# An antibody Fv against a DUF1414 domain-containing protein

A lysine on the target's N-terminal loop is the landmark of this site: in the starting model, acidic and aromatic antibody side chains gather around it. The target is a DUF1414 domain-containing protein from Pseudoalteromonadaceae, and the binder is an antibody Fv with a heavy chain (HC) and a light chain (LC). Every structure and every change in binding described here is computed, not measured.

Target sequence: MPIISKYSNQEVEQIIAELLATLKKNNASAELSLMCLGNAASIIIKDNFPKQTREQIAESFSAALKDAAK

Starting design: VH: QVQLQQSGPGLVKPSQTLSLTCGISGDSVNSRRSAWNWLRQSPSRGLEWLGRTYFFLYWENDYAVSMKSRITINPDTSRNQFSLQLNSVTPEDTAVYYCARIASSSAFALVDYFSVWGRGTLVTVSS VL: QSVLTQPPSASGTPGQRVTISCSGSSSSFEKAEVNWYQQVPGKPPKLLIYYNNKRASGVSDRFSGSKSGTSASLAISGLQSEDEADYYCEAWDFNIEAVVFGGGTKLTVL

Folding the sequences together gives this model.
């Protein structure tokens, strides 16, 4: 989600915590964790955006991730 | 430091279109850390959010339901500004209009707060 | 009618502590983060508190915020004459999908 509070912070934080807890429960390394999250993101993009826009959506998401991970 | 510079006419006749522009310095209108808002303030209605435009995966607009049929907010990346058009105005649209920036520390931040405001433009709707 | 309810006025004497309340009538407010703004006459609003209780850069530690369920509060300790202003709370309303403001509280320093 962008900076817009369309979603409650509590709900988003809970979902994030559950995602991270699942990775921790399975003892996923950083590499495995990012592999899984990357594949999940790819599936979401493919399921929700037309083929002709997917590259632009993926580029935009990657740019946002680079900014957030600084 | 981010600064917002408003421009536009202060007098508009009923049934016409109110048009305002907000120039941005110190940030980019297409920044993923920012959303660009229009608000207004009048004695009868207080502070009122009209809508916003922002770029995350693509350009998005959110408009207050009461304004949705009459409002358009557009970014202009070449001039680094954003605009407000409010159609079919009546004297009830008389107010001080503000542009304002929502900002966060991250492209994935979830909090809204208006960190920088323009100085305001009094727009009077009168014949 | 304002979605967020604030008292229309508040007052105190220099050195005192004053609180200003903000309440919402819906389950949306319970989930929302509340921001607070100060407005001096003739100027745009200025951010004081964001995310319920975090102070904006350059804001005195005399200002503090809190939120509990259906109510949020702005507190001003060590009241000073320059604190005389209008104060607004603000939050996202998840039901109408819009930013909403309180009606404002005019603070008078006696």
């Amino acid at each position: 989600m962008p900076i817009i509070s369309k979603y409650s912070n509590q709900e988003v934080e809970q979902i994030i915590a559950e995602l991270l807890a699942t990775l921790k429960k399975n003892n996923a390394s950083a590499e495995l964790s990012l592999m899984c999250l990357g594949n999940a993101a790819s599936i979401i993009i493919k399921d929700n955006f037309p083929k002709q826009t997917r590259e632009q959506i993926a580029e935009s998401f990657s740019a946002a991730l680079k900014d957030a991970a600084k | 430091q981010v600064q917002l510079q408003q421009s536009g006419p202060g007098l508009v006749k009923p049934s016409q279109t109110l048009s305002l522009t907000c120039g941005i310095s110190g940030d980019s209108v297409n920044s993923r850390r920012s959303a660009w808002n229009w608000l207004r303030q009048s004695p009868s209605r207080g502070l009122e959010w009209l809508g916003r435009t922002y770029f995350f995966l693509y350009w998005e607009n959110d408009y207050a339901v009461s304004m949705k049929s009459r409002i358009t907010i557009n970014p202009d990346t070449s001039r680094n500004q954003f605009s407000l058009q409010l159609n079919s105005v009546t004297p009830e649209d008389t107010a001080v209009y503000y542009c304002a920036r929502i900002a966060s520390s991250s492209a994935f931040a979830l909090v809204d707060y208006f960190s920088v405001w323009g100085r305001g433009t009094l727009v009077t709707v009168s014949s | 009618q304002s979605v967020l309810t604030q008292p229309p006025s508040a007052s105190g004497t220099p050195g005192q502590r004053v609180t200003i309340s903000c309440s919402g009538s819906s389950s949306s407010f319970e989930k929302a983060e509340v921001n607070w703004y100060q407005q001096v006459p003739g100027k745009p609003p200025k951010l004081l508190i964001y995310y319920n209780n975090k102070r904006a850069s350059g804001v005195s530690d005399r200002f503090s915020g809190s939120k509990s369920g259906t109510s949020a509060s702005l507190a001003i300790s060590g009241l000073q004459s320059e604190d005389e202003a209008d104060y607004y709370c603000e939050a996202w309303d998840f039901n109408i999908e819009a930013v909403v403001f309180g009606g404002g509280t005019k603070l008078t320093v006696l």

Numbering runs sequentially along each chain. The lysine, target K6, forms salt bridges with HC E60 and D62 and lies against LC W92 and F94. Elsewhere, CDR-H2 and CDR-H3 reach a helical surface running from target I57 to A68. Each round tests a mutation on the incumbent, the leading design at that point.

## Round 1: HC R32Q

HC R32, in CDR-H1, rests against target A64. With glutamine in its place, predicted affinity rises, and the variant becomes the incumbent. Q32 lies against target S60 and hydrogen-bonds to its backbone, while HC F55 also meets S60. A shorter, neutral amide probably suits this uncharged stretch of helix better than a long cation does.

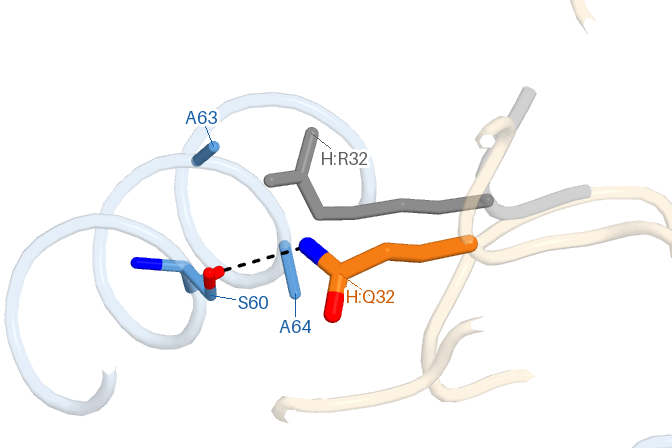
HC R32Q near target S60, A63 and A64, with the old side chain in gray, the new one in orange and target residues in blue. In every panel, a dashed line is a polar contact in that particular model; some don't hold up in repeat predictions, and the text doesn't count them.

## Round 2: HC L110P

HC L110, in CDR-H3, contacts target V12 and E13 and makes a backbone hydrogen bond to N9. Proline leaves predicted affinity essentially unchanged, so leucine stays. P110 only grazes target M1, P2 and N9, which suggests that the leucine's contacts contribute little.

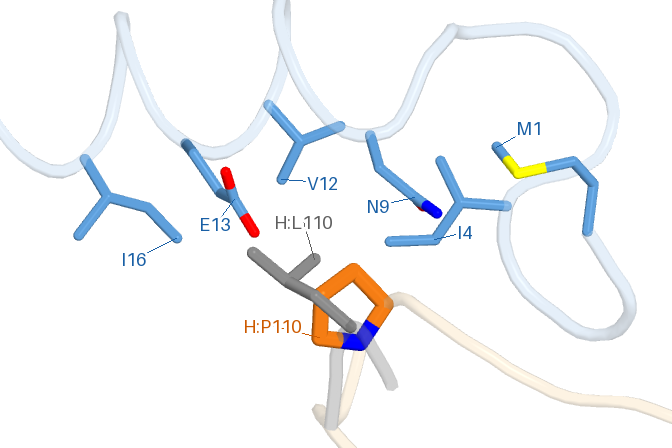
HC L110P with target N9, V12 and E13.

## Round 3: HC L57D

HC L57, in CDR-H2, sits against target S60 and F61. Aspartate is predicted to diminish binding sharply and is discarded. The variant cannot be placed reliably on the target, so its contacts are unknown. The likely cost is that of stripping water from a carboxylate to bury it beside a phenyl ring.

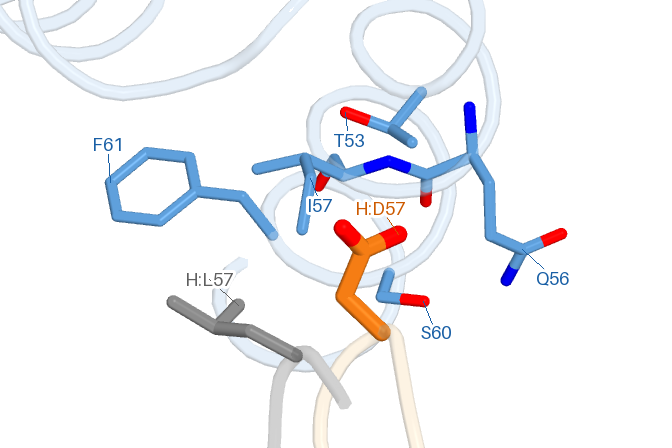
HC L57D laid onto the earlier design's pose, beside target I57, S60 and F61.

## Round 4: HC S34T

HC S34, in CDR-H1, just brushes target I3. The modelled interaction gets weaker with threonine, and serine is retained. T34 is equally peripheral, and other residues even gain contacts with the target's N-terminal loop, so the contacts do not explain the loss.

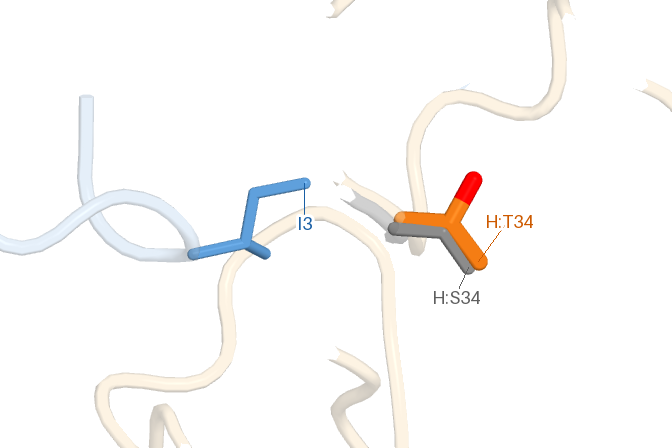
HC S34T beside target I3.

## Round 5: HC F56L

HC F56, in CDR-H2, leans on target M1. Leucine makes no appreciable difference to predicted affinity, and the incumbent stands. L56 touches both M1 and P2 of the target. A nonpolar side chain seems sufficient here, whether aromatic or aliphatic.

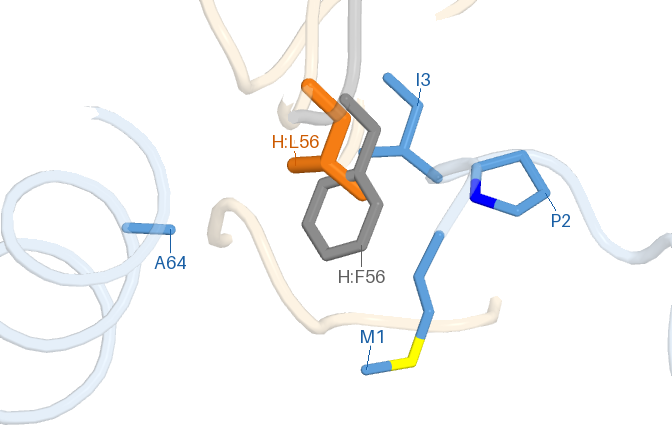
HC F56L with target M1 and P2.

## Round 6: HC F114L

HC F114, in CDR-H3, has no persistent contact with the target. Leucine is expected to enhance affinity, and this variant takes over as the incumbent. L114 also stays clear of the target, but LC K31 gains a salt bridge with target E11. The effect is presumably indirect, perhaps through the seating of CDR-H3 or the pairing of the two chains.

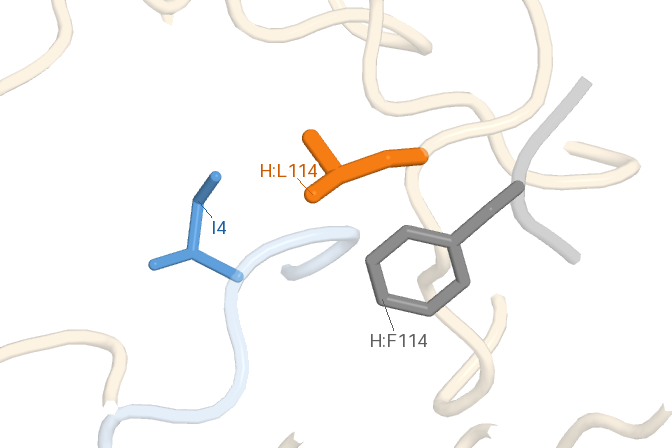
HC F114L and target I4.

## Round 7: HC L110G

In the current incumbent, HC L110 rests against target V12. Predicted affinity holds level when glycine removes the side chain, and the mutation is not adopted. G110 only skims target M1 and N9, while HC F108 gains a backbone hydrogen bond with M1. That bond may offer some compensation, but together with proline the result suggests that the leucine is dispensable.

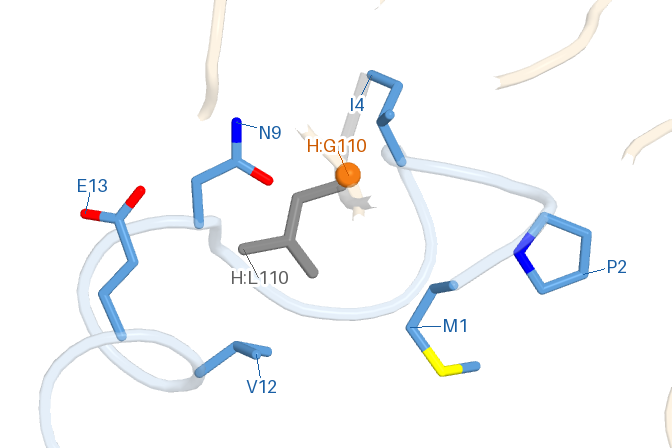
HC L110G with target M1, N9 and V12.

## Round 8: HC Q32R

HC Q32 contacts target S60 and hydrogen-bonds to its backbone. When arginine is restored, predicted affinity falls, so glutamine remains. R32 returns to target A64, and both its own position and HC F55 lose touch with S60. The reversal agrees with round 1 and supports the inference that the arrangement around S60 is worth more than the arginine's contact.

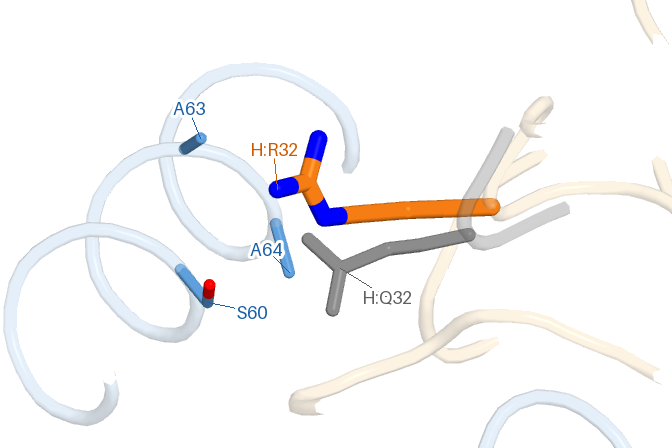
HC Q32R near target S60, A63 and A64.

## Round 9: HC V111M

HC V111, in CDR-H3, makes no lasting contact with the target. The modelled interaction is about as strong with methionine, and valine is kept. The longer side chain finds no partner on the target either, which probably accounts for the indifference.

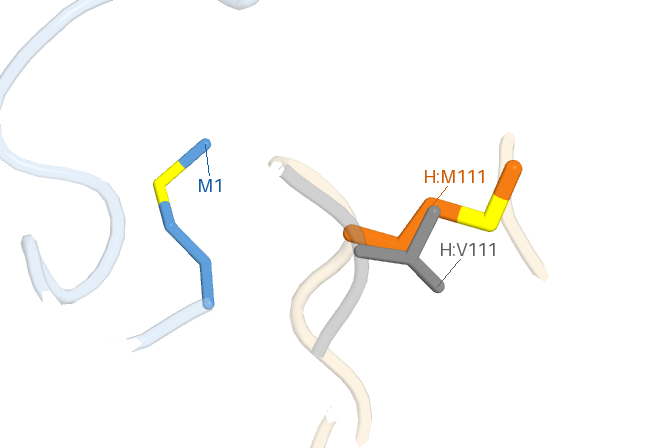
HC V111M and target M1.

## Round 10: HC F108L

HC F108, in CDR-H3, spreads across target F61, A64, L65 and A68. Leucine is predicted to boost binding and joins the incumbent. L108 keeps only the contacts with A64 and A68, while its neighbours HC S106 and A107 settle against target D67. Alanines leave a helix surface shallow, and the smaller side chain may let the loop sit more snugly there.

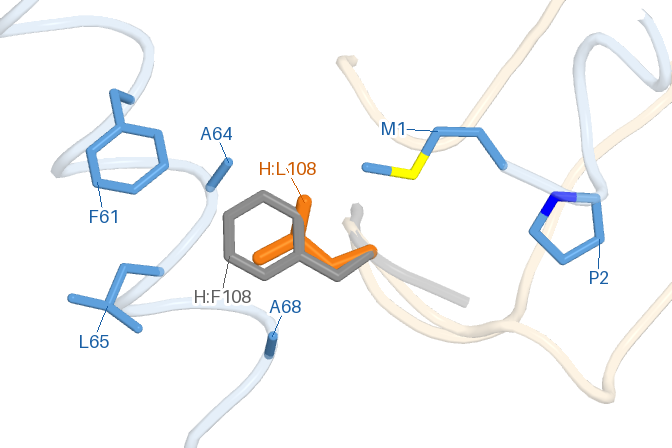
HC F108L with target F61, A64, L65 and A68.

## Round 11: HC L57W

HC L57 lies against target S60 and F61, and its backbone hydrogen-bonds to Q56. The modelled interaction gets weaker with tryptophan, which is set aside. W57 additionally reaches target I57 and A64, and the backbone bond moves from Q56 to S60. The indole may be too bulky to sit comfortably, so a wider footprint need not mean a better fit.

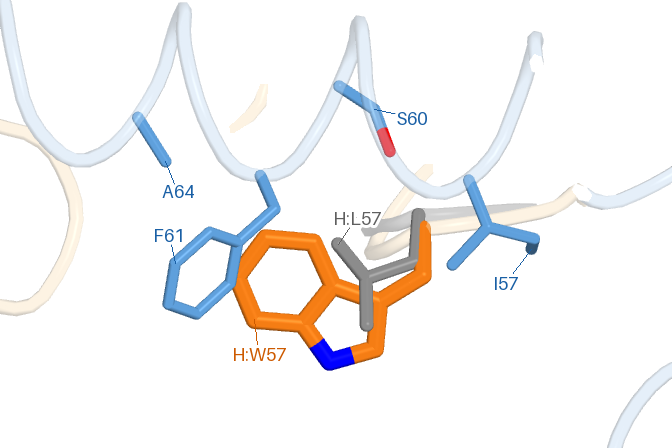
HC L57W with target I57, S60, F61 and A64.

## Round 12: LC F94A

LC F94, in CDR-L3, covers target K6, Y7 and S8. Trimming it to alanine has little effect on predicted affinity, and the incumbent is unchanged. A94 no longer holds any contact with the target, though LC Y51 picks up target N9. The ring apparently gains little from lying on this largely polar stretch of loop.

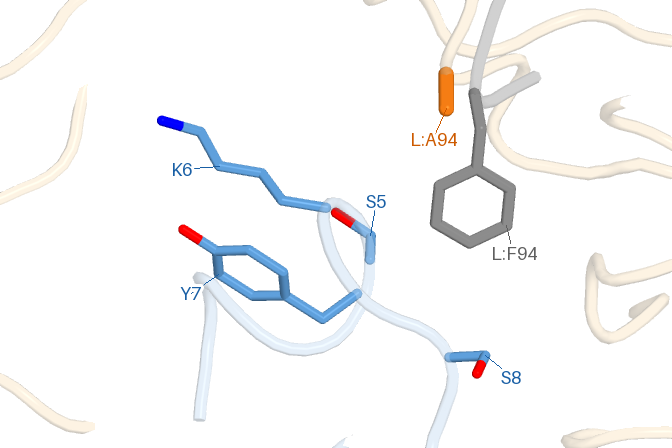
LC F94A with target K6, Y7 and S8.

## Round 13: HC Y54R

HC Y54, in CDR-H2, touches target I4 and hydrogen-bonds to K6. Arginine is expected neither to enhance nor to reduce affinity, so tyrosine stays. R54 keeps the I4 contact and bonds to that residue's backbone instead of to K6. One hydrogen bond plausibly substitutes for the other.

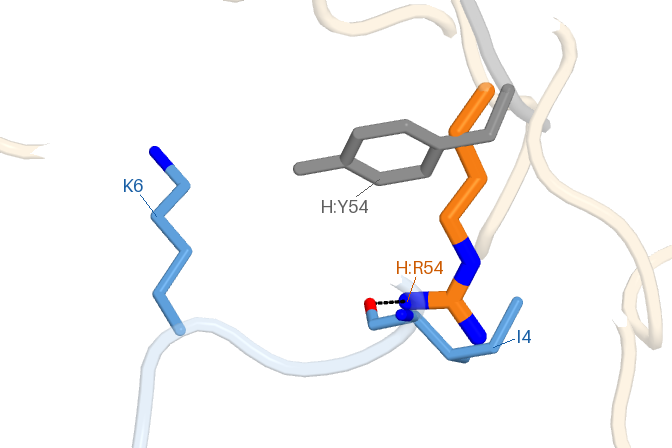
HC Y54R with target I4 and K6.

## Round 14: LC Y51G

LC Y51, in CDR-L2, now rests on target P2. With glycine, predicted affinity stays much the same, and the variant is not carried forward. G51 is out of reach of the target, while HC Y54 gains a contact with target I3. The tyrosine has changed partners from model to model, as might be expected of a loose, peripheral contact.

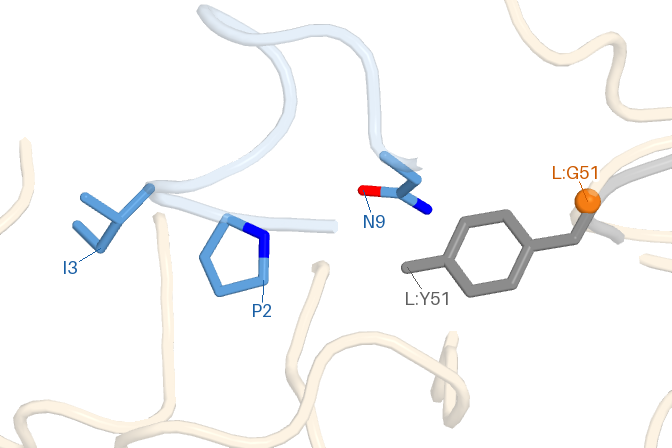
LC Y51G near target P2, I3 and N9.

## Round 15: HC R52Y

HC R52, in CDR-H2, lies along target I4 and hydrogen-bonds to both the I4 backbone and S5. Tyrosine is expected to reduce affinity, and arginine keeps its place. Y52 preserves only the bond to S5, and LC E33 loses its bond to the target N9 backbone. A flexible side chain with several hydrogen-bond donors probably follows this loop better than a rigid phenol can.

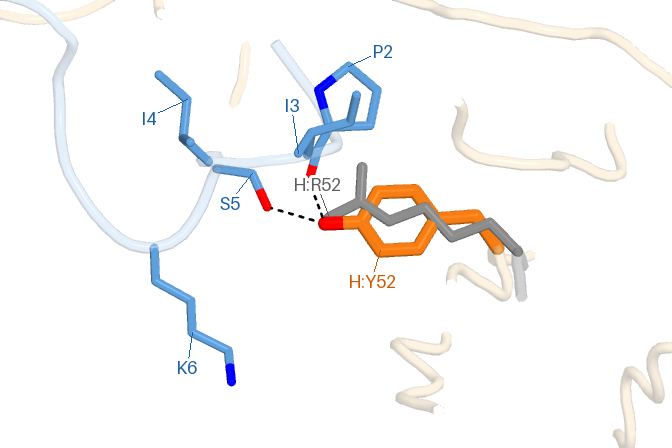
HC R52Y with target I4, S5 and K6.

## Round 16: HC Y58D

HC Y58, in CDR-H2, nestles against target F49 and I57. Predicted affinity falls steeply with aspartate, and the mutation is rejected. D58 hardly reaches I57. The salt bridge from HC E60 to target K6 also disappears, as do the backbone bonds from HC L57 to target Q56 and HC L110 to target N9. A short, charged side chain cannot cover this hydrophobic patch, and losing the ring seems to loosen the wider interface.

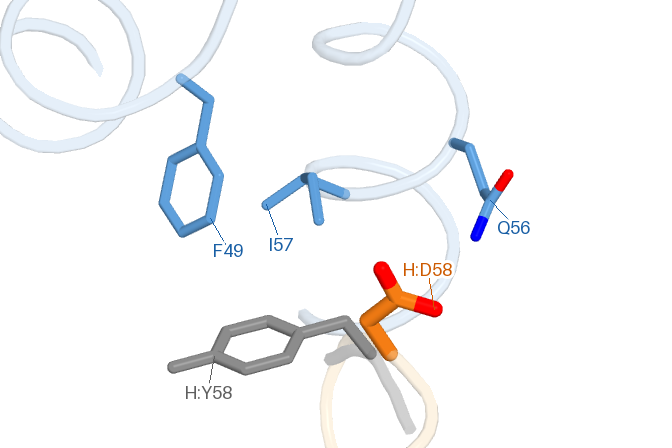
HC Y58D with target F49, Q56 and I57.

## Round 17: HC L57V

HC L57 contacts target S60 and F61 and bonds through its backbone to Q56. Valine is predicted to diminish binding, so leucine is retained. V57 touches target I57 and F61 but loses S60 and the backbone bond, and HC Q32 no longer lies against S60. Since aspartate and tryptophan also fare worse, the position appears to select for size and shape as well as nonpolar character.

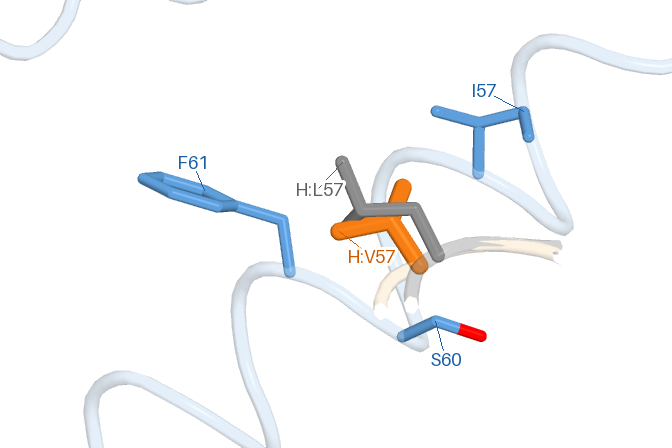
HC L57V with target I57, S60 and F61.

## The final design

The best design overall carries HC R32Q, F108L and F114L. Its predicted affinity is far higher than that of the starting design, and its interface is modelled with moderate confidence.

Final sequence: VH: QVQLQQSGPGLVKPSQTLSLTCGISGDSVNSQRSAWNWLRQSPSRGLEWLGRTYFFLYWENDYAVSMKSRITINPDTSRNQFSLQLNSVTPEDTAVYYCARIASSSALALVDYLSVWGRGTLVTVSS VL: QSVLTQPPSASGTPGQRVTISCSGSSSSFEKAEVNWYQQVPGKPPKLLIYYNNKRASGVSDRFSGSKSGTSASLAISGLQSEDEADYYCEAWDFNIEAVVFGGGTKLTVL

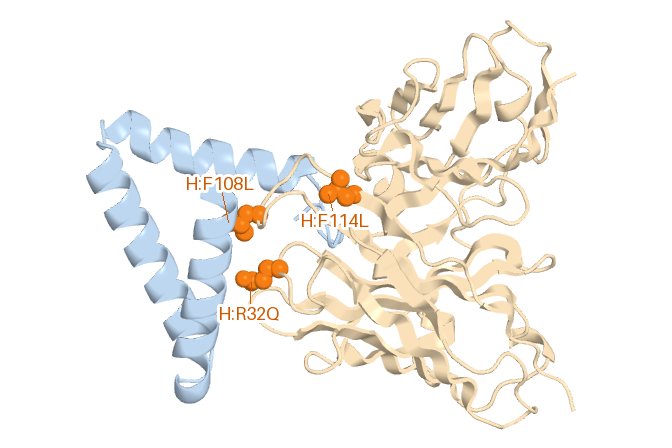
The whole final complex, with the target in pale blue, the binder in pale orange and side chains that differ from the start as orange spheres.

## What this target wants from a binder

The predictions favor hydrophobic cover for target F49, I57 and F61, supplied by tyrosine at HC 58 and leucine at HC 57. Along the same helix they favor a neutral amide at HC 32, bonded to the target S60 backbone, and leucine over phenylalanine at HC 108, against target A64 and A68. Leucine is also preferred at HC 114, although it does not contact the target.

On the target's N-terminal loop, the models favor arginine at HC 52 to engage I4 and S5. The salt bridges from HC E60 and D62 to target K6 are present in both the first and final designs, but those residues were never mutated, so their worth is untested. HC 54, 56, 110 and 111 and LC 51 and 94 tolerate the substitutions tried, even where contacts are lost.

Above all, the predictions argue against aspartate at HC 57 or 58, where it faces the hydrophobic patch. They also disfavor tryptophan or valine at HC 57, arginine at HC 32, threonine at HC 34 and tyrosine at HC 52.